Swapping residues in a nanobody against a DUF4314 protein

The target is a DUF4314 domain-containing protein from Bacillota, or possibly one domain of it: MLYHKDFVERMRNQYPPGTRVEVVSLCNEEEHLKPGMKGTVVGVDDQPALLVNWDNGSSLSLLIGKDHFRVVPQQEESGMTMN

The starting binder is a nanobody, numbered sequentially along its chain: QVQLVESGGGLVQPGGSLRLSCAASGFTLSSYMTSWVRQAPGEGFEWVSSISRTGITIDGDSAKGRFTTSRDDAKNTLYLQMSNLQPEDTGVYYCATHDPRRDPLNADSWGQGTQVTVSS

In silico complex, binder last:
């Protein structure tokens, strides 16, 4: 990664507002942000942090490049599996 | 000296609107994530909304569709535009600055609060 601003812009393009995400693991323990939590991306700030409206109402953000999360496929969001 | 001062609260009827302000002095608001939190009578604190360093807002459930959070960096001031207020929005509203991985209810700096009362 050559420049921080380019990385931030790439992350904003990769996780646009409305993207559904799930916490996979955290770089450290956080009482209010746990694996399996799902939410909707609002945006990416310049740290970069992933700003998320969590379904459980948490106000916490993820640190891109440190915390692990995944984009949630739409079929999982309906509560139905493909099988 | 570092200080956060909320203002703009008052008495309004259900369905009414208010604009709250939070003026910061002694530091730059846009260096932190900043949040609105509120406390209803006899209850704990509730997160209302947050704004990131670059101006991205996140709304708690109570704010979605009704409240708009904004920041004027030139005035070093945070705003909460509230609309369609209901009695359950009654409480003391605080602004607080914090790190994005910190719960705003455990923020590093808080203002003194401004009272919002929604009553017919």
């Amino acid at each position: 990664m050559l420049y921080h601003k380019d990385f931030v812009e790439r992350m904003r393009n990769q996780y646009p507002p409305g993207t559904r995400v799930e916490v996979v693991s955290l770089c450290n323990e956080e009482e209010h942000l746990k694996p399996g939590m799902k939410g909707t991306v609002v945006g990416v700030d310049d740290q970069p942090a992933l700003l998320v409206n969590w379904d459980n109402g948490s106000s916490l953000s993820l640190l891109i490049g440190k915390d692990h999360f995944r984009v949630v496929p739409q079929q999982e969001e309906s509560g139905m599996t493909m099988n | 000296q570092v200080q956060l001062v909320e203002s703009g609260g008052g008495l309004v009827q259900p369905g009414g609107s208010l604009r709250l302000s939070c003026a910061a002095s002694g530091f730059t608001l846009s260096s932190y994530m900043t949040s609105w939190v509120r406390q209803a009578p006899g209850e704990g604190f509730e997160w209302v909304s947050s704004i990131s360093r670059t101006g991205i807002t996140i709304d708690g459930d109570s704010a979605k569709g009704r409240f708009t959070t904004s920041r004027d960096d030139a005035k070093n001031t945070l705003y909460l535009q509230m609309s369609n207020l209901q009695p359950e929005d009654t409480g003391v509203y605080y602004c607080a600055t914090h790190d994005p991985r910190r719960d705003p209810l455990n923020a590093d700096s808080w203002g003194q609060g401004t009272q919002v009362t929604v009553s017919s």

Every structure and outcome here is a computed prediction, not a laboratory measurement.

The first candidate puts D59N into the starting binder, our initial template. D59, in CDR2, only grazes target N53. This variant is predicted to bind better and becomes the template. N59 still just grazes that residue, while binder R101 gains contact with target L26. Shedding a negative charge may help against a rather acidic target surface, though the local contacts do not explain the gain.

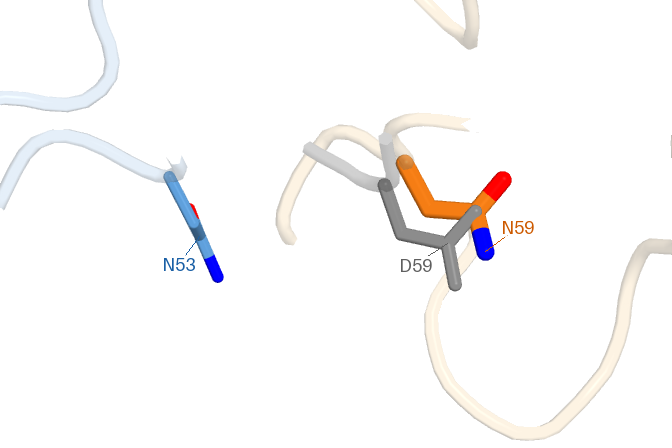
D59N beside target N53, with the old side chain gray, the new one orange and target residues blue. These views use one predicted model apiece and draw its polar contacts as dashes; the description keeps to bonds found in a majority of the models.

Next comes T57V/R101N. T57 in CDR2 brushes target V42; R101 in CDR3 lies against target L26, L63 and D67, forming a salt bridge with the last. With these swaps, predicted engagement is greatly enhanced, and both enter the template. V57 remains peripheral. N101 keeps the L63 contact and hydrogen-bonds to target D67 and N28, the latter also through a backbone bond. Binder T54, I58 and P100 pick up packing too. A compact amide may seat the loop better than a long arginine, but V57 could share the credit.

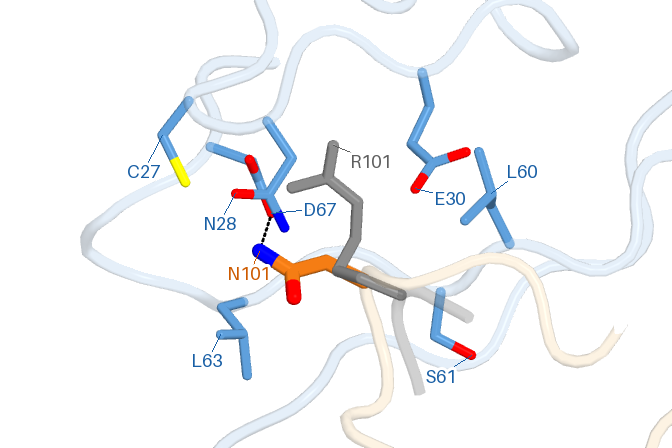
R101N among target N28, L63 and D67.

In I56S/R102H, the CDR2 isoleucine being replaced covers target V42 through D45 and L51, while R102 in CDR3 skims target N28, E30 and L60. Against the template, the variant loses heavily on predicted affinity. No reliable pose emerges. Small, polar serine would probably leave the hydrophobic patch uncovered, although the histidine may also contribute.

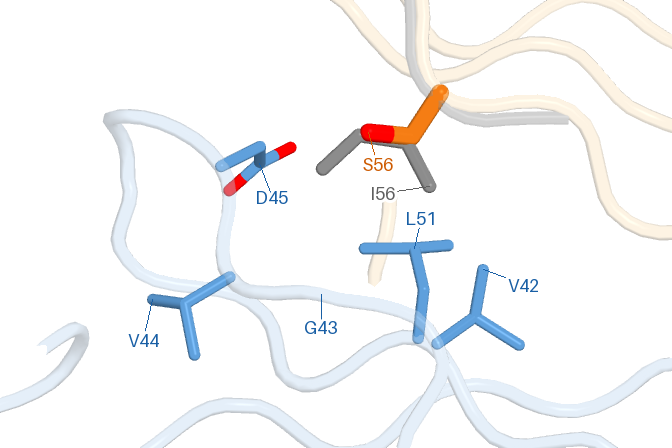
I56S overlaid on the template's pose, with target V42, V44 and L51.

T54W/I58M alters two CDR2 residues: T54 rests on target D45 and D46, and I58 on target V42 and L51. With this pair present, the modelled hold loosens sharply, and the binder's placement is uncertain. Tryptophan may be too bulky beside the aspartates, or flexible methionine may fit the patch poorly.

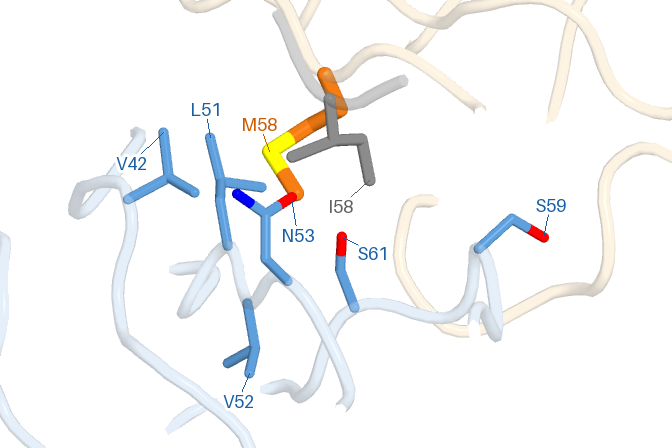
I58M near target V42, L51 and V52.

D103T replaces a CDR3 aspartate that hydrogen-bonds to target H32 but sits near the like charge of target E30. This candidate is predicted to bind much worse, with no dependable pose. Any relief from repulsion seems to be outweighed, perhaps because the aspartate's hydrogen bond or its influence on loop shape matters more.

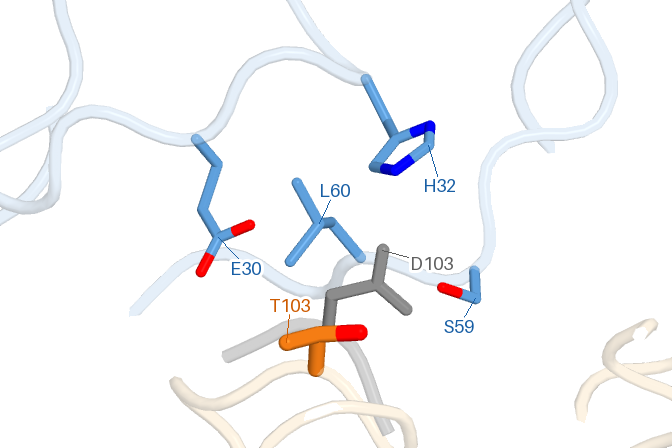
D103T overlaid on the template's pose, near target E30 and H32.

P104R changes the CDR3 proline that rests against target S59. If the binder takes it on, engagement will likely be severely impaired. The complex cannot be modelled with confidence. Proline restricts the backbone, so a long, flexible arginine plausibly costs both loop shape and a close fit.

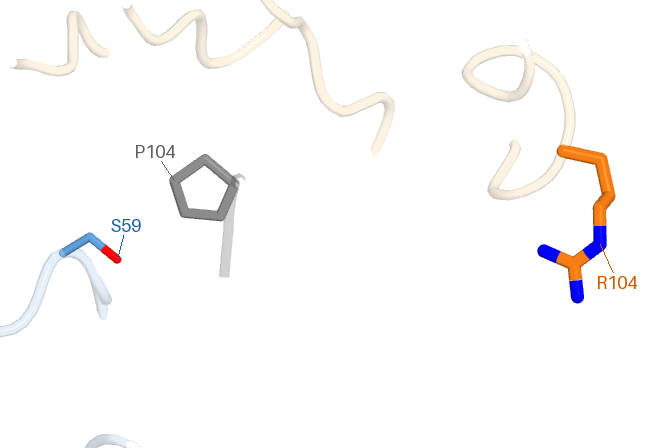
P104R overlaid on the template's pose, beside target S59.

I58V shortens the side chain touching target V42 and L51 by one carbon. The variant falls far behind the template on predicted affinity and has no trustworthy pose. Valine is still hydrophobic and branched, which suggests that this position also needs enough reach to meet the patch.

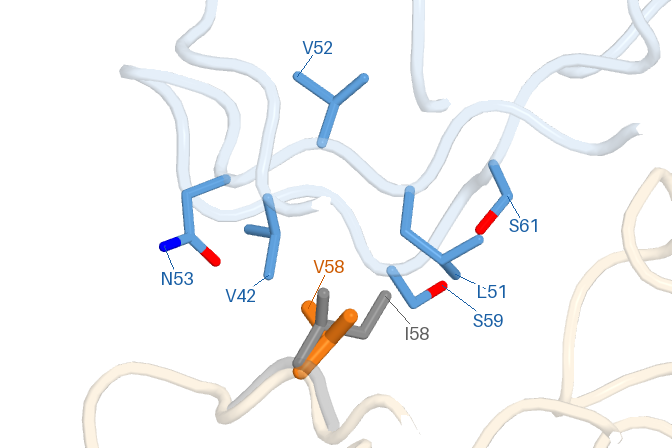
I58V overlaid on the template's pose, facing target V42 and L51.

D103W puts a large aromatic ring in place of the aspartate next to target E30 and H32. The binder's hold is expected to weaken greatly, and its position is unresolved. Since threonine also fares badly, losing the aspartate is a likelier common cause than bulk alone.

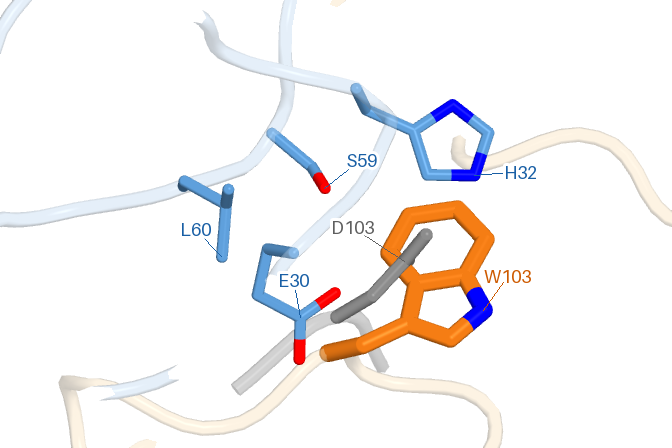
D103W overlaid on the template's pose, near target E30 and H32.

T54D/R102K swaps the threonine on target D45 and D46, along with the arginine at the edge of target N28, E30 and L60. The prediction is much worse binding, without a convincing pose. An aspartate beside two target aspartates invites repulsion, but this pair cannot separate that from the lysine's effect.

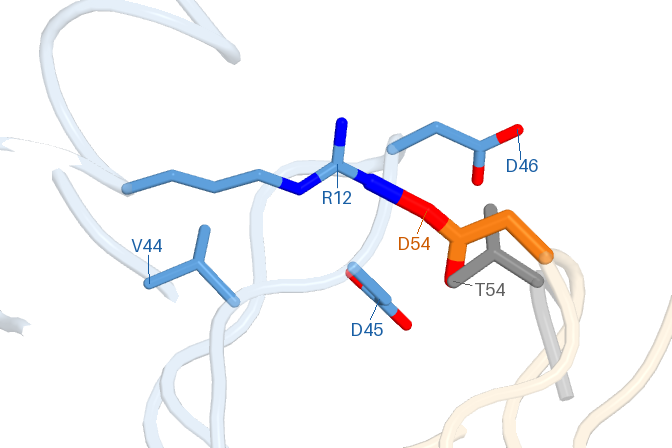
T54D with target R12, D45 and D46.

S52Y/R53S changes neighbors in CDR2. S52 sits against target D45 and L51; R53 forms a salt bridge with target D46 and touches Q47. With both swaps, predicted engagement is badly impaired and no pose is well supported. Tyrosine may crowd a space suited to serine, while serine at 53 cannot supply the charge pair.

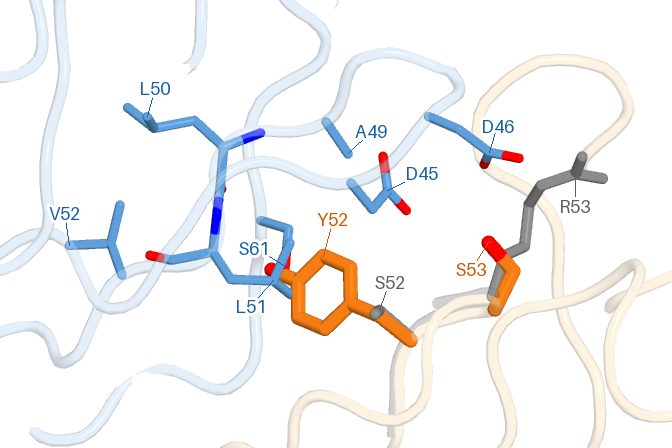
S52Y/R53S overlaid on the template's pose, with target D45, D46 and L51.

R102K now appears alone, keeping the positive charge at a position that only skims target N28, E30 and L60. It loses to the template by a wide margin on predicted affinity, with an uncertain pose. Such light contacts do not explain the result. It does mean that the lysine could account for the T54D/R102K outcome by itself.

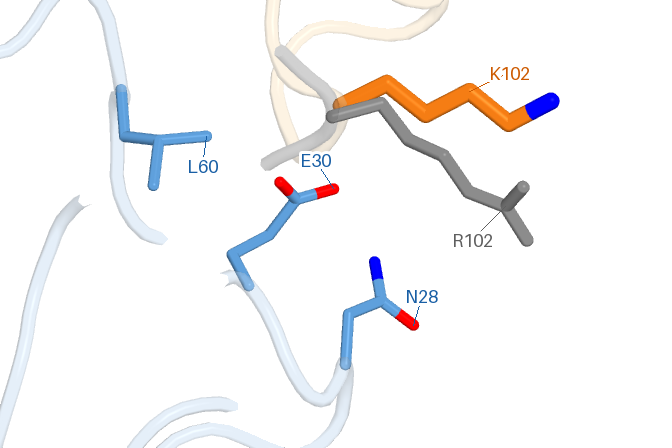
R102K overlaid on the template's pose, near target N28, E30 and L60.

N101D/D103Y replaces the asparagine bonded to target N28 and D67 and the aspartate bonded to target H32. With these in place, the modelled hold slackens drastically and no reliable arrangement is found. D101 would lose the amide's hydrogen-bond donor and face D67 with a like charge, though removing D103 may be damaging enough already.

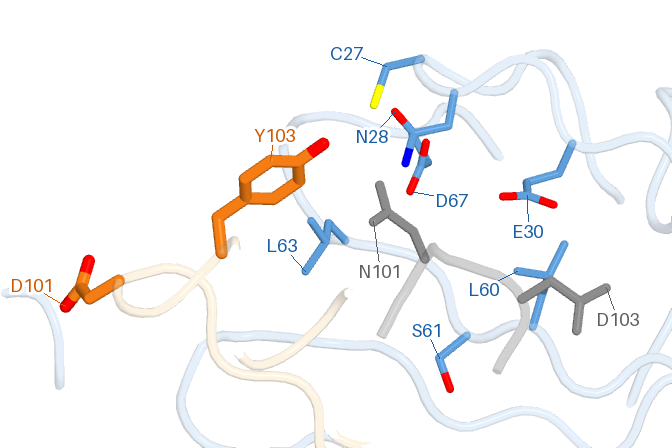
N101D/D103Y overlaid on the template's pose, with target N28, E30 and D67.

In P100F/D103K, the CDR3 proline being swapped nestles against target Q47, A49 and L63 and shares a backbone hydrogen bond with target S61; D103 borders target E30 and H32. This variant is predicted to bind far worse, and its pose is doubtful. Lysine could in principle pair with E30, but any benefit seems lost to the missing aspartate or to phenylalanine disturbing the backbone pairing.

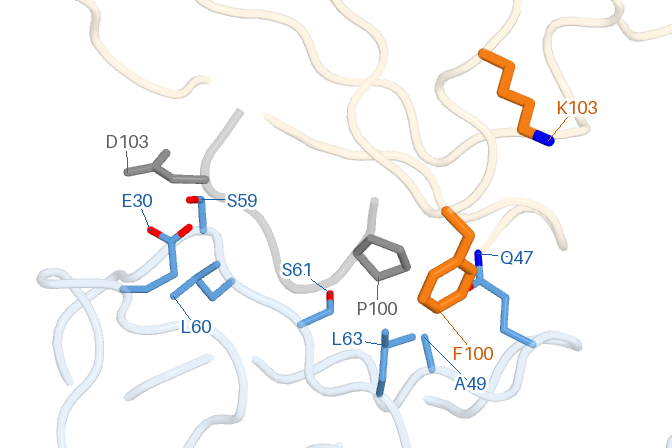
P100F/D103K overlaid on the template's pose, with target E30, Q47, S61 and L63.

M33Q/I58L involves the CDR1 methionine lying against target L51 and S61 and the isoleucine on target V42 and L51. With this pair, engagement is likely enhanced, and the candidate becomes the template. Q33 trades packing for a hydrogen bond to target S61. L58 keeps both contacts and adds target V52, perhaps because leucine branches farther from the backbone. Either swap could drive the gain. Binder D103 now lacks its bond to target H32.

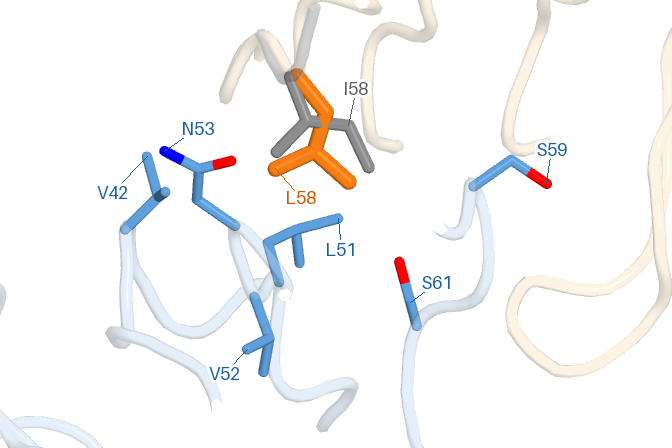
I58L against target V42, L51 and V52.

P100I/D103Q exchanges the proline at target Q47, A49, S61 and L63, and the aspartate near target E30. The variant trails the new template by a long way on predicted affinity, with no credible pose. Isoleucine is hydrophobic but lacks proline's backbone constraint. Glutamine may hurt as well; with the H32 bond already absent, that would point to a role for D103 in shaping the loop.

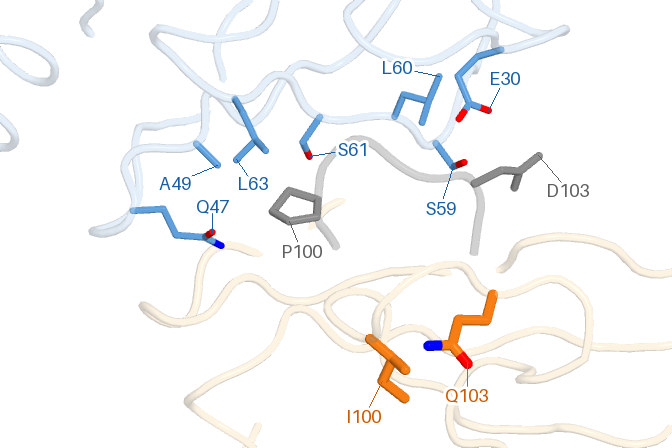
P100I/D103Q overlaid on the template's pose, with target E30, Q47, S61 and L63.

P100L/R102Q changes the same proline, paired with target S61, and the arginine grazing target N28, E30 and L60. The predicted hold becomes much looser, and the binder is not placed with confidence. Leucine may let the loop drift, but position 102 is sensitive on its own, so the cause stays open.

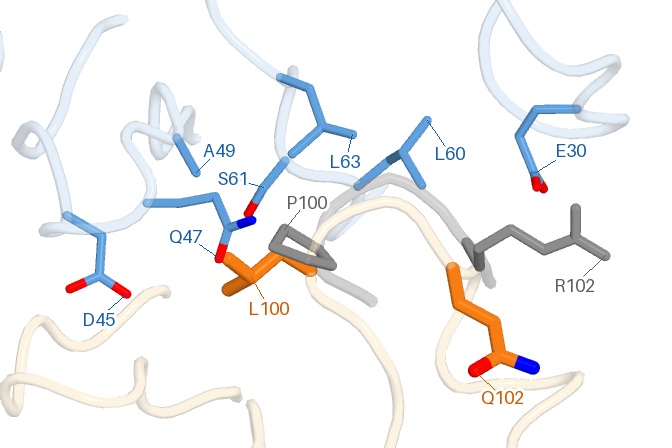
P100L/R102Q with target E30, Q47, S61 and L63.

R53Q neutralizes the arginine that touches target D46 and Q47 and forms a salt bridge with D46. Binding is predicted to be much worse, with no settled pose. Glutamine retains polarity and some length, so the missing charge pair is the likely cause, as it may be in S52Y/R53S.

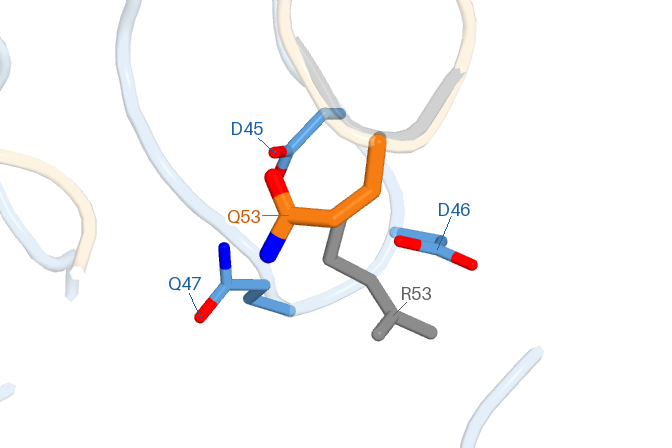
R53Q overlaid on the template's pose, beside target D45, D46 and Q47.

Q33R/N101R puts arginines in place of the glutamine bonded to target S61 and the asparagine bonded to target N28 and D67. With both, modelled engagement is strongly impaired. R33 keeps the S61 bond and touches target L51. R101 stays on target L63 and regains the D67 salt bridge, but the N28 bonds disappear. Binder R53 also loses target Q47, and binder P100 loses L63. The longer side chains may push the loops out of place, which fits the T57V/R101N result, though neither candidate isolates position 101.

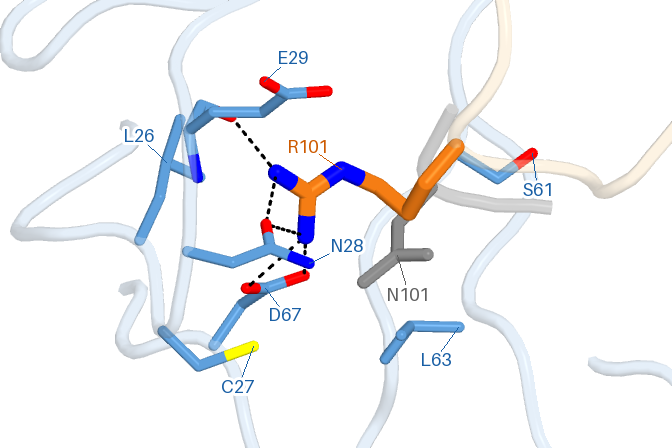
N101R among target N28, L63 and D67.

I56L/P100G reshapes the side chain covering target V42 through D45 and L51, and removes the proline ring beside target Q47, A49 and L63. Against the template, it loses badly on predicted affinity and yields no dependable pose. Glycine probably makes CDR3 too flexible, and leucine may not reproduce isoleucine's fit.

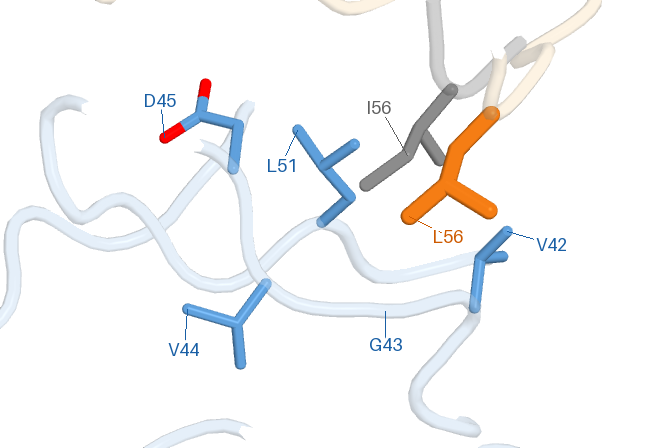
I56L overlaid on the template's pose, with target V42, V44 and L51.

The best design carries M33Q/T57V/I58L/D59N/R101N. It has a confidently modelled interface and is predicted to bind far better than the starting binder: QVQLVESGGGLVQPGGSLRLSCAASGFTLSSYQTSWVRQAPGEGFEWVSSISRTGIVLNGDSAKGRFTTSRDDAKNTLYLQMSNLQPEDTGVYYCATHDPNRDPLNADSWGQGTQVTVSS

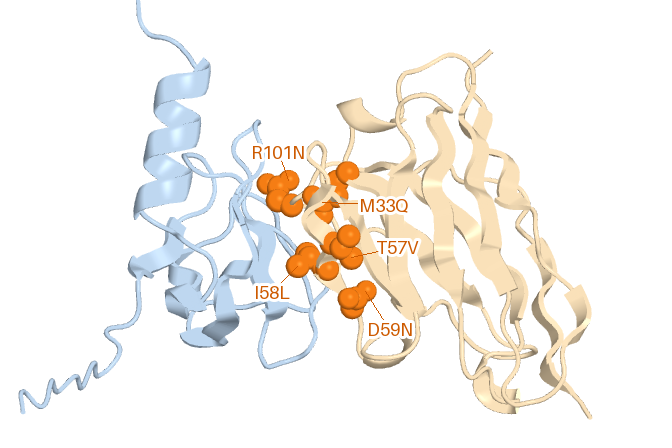
The final complex, with the target pale blue, the binder pale orange and side chains that differ from the start as orange spheres.

The predictions favor a binder that covers the target's V42/L51 patch with well-fitted aliphatic side chains: isoleucine at 56 and leucine or isoleucine at 58, where valine appears too short. At the target's D45/D46 loop, they favor arginine at 53 for the salt bridge, flanked by small, neutral S52 and T54. Binder W47 and P104 rest on target S59.

The favored polar contacts come from amides, with binder Q33 bonding to target S61 and binder N101 to target N28 and D67, while binder P100 pairs its backbone with S61. Neutral N59 is preferred to aspartate. The support for positions 33, 52, 54, 56, 57, 100 and 101, and for leucine over isoleucine at 58, comes only from paired swaps.

The predictions argue against removing the charge at 53, shortening 58, or replacing R102, D103 or P104, since single swaps at each are very costly. More tentatively, they disfavor bulk at 52 and 54 and new acids facing the target's aspartates. In this CDR3, even a residue with faint contacts or an apparently awkward charge can be worth keeping.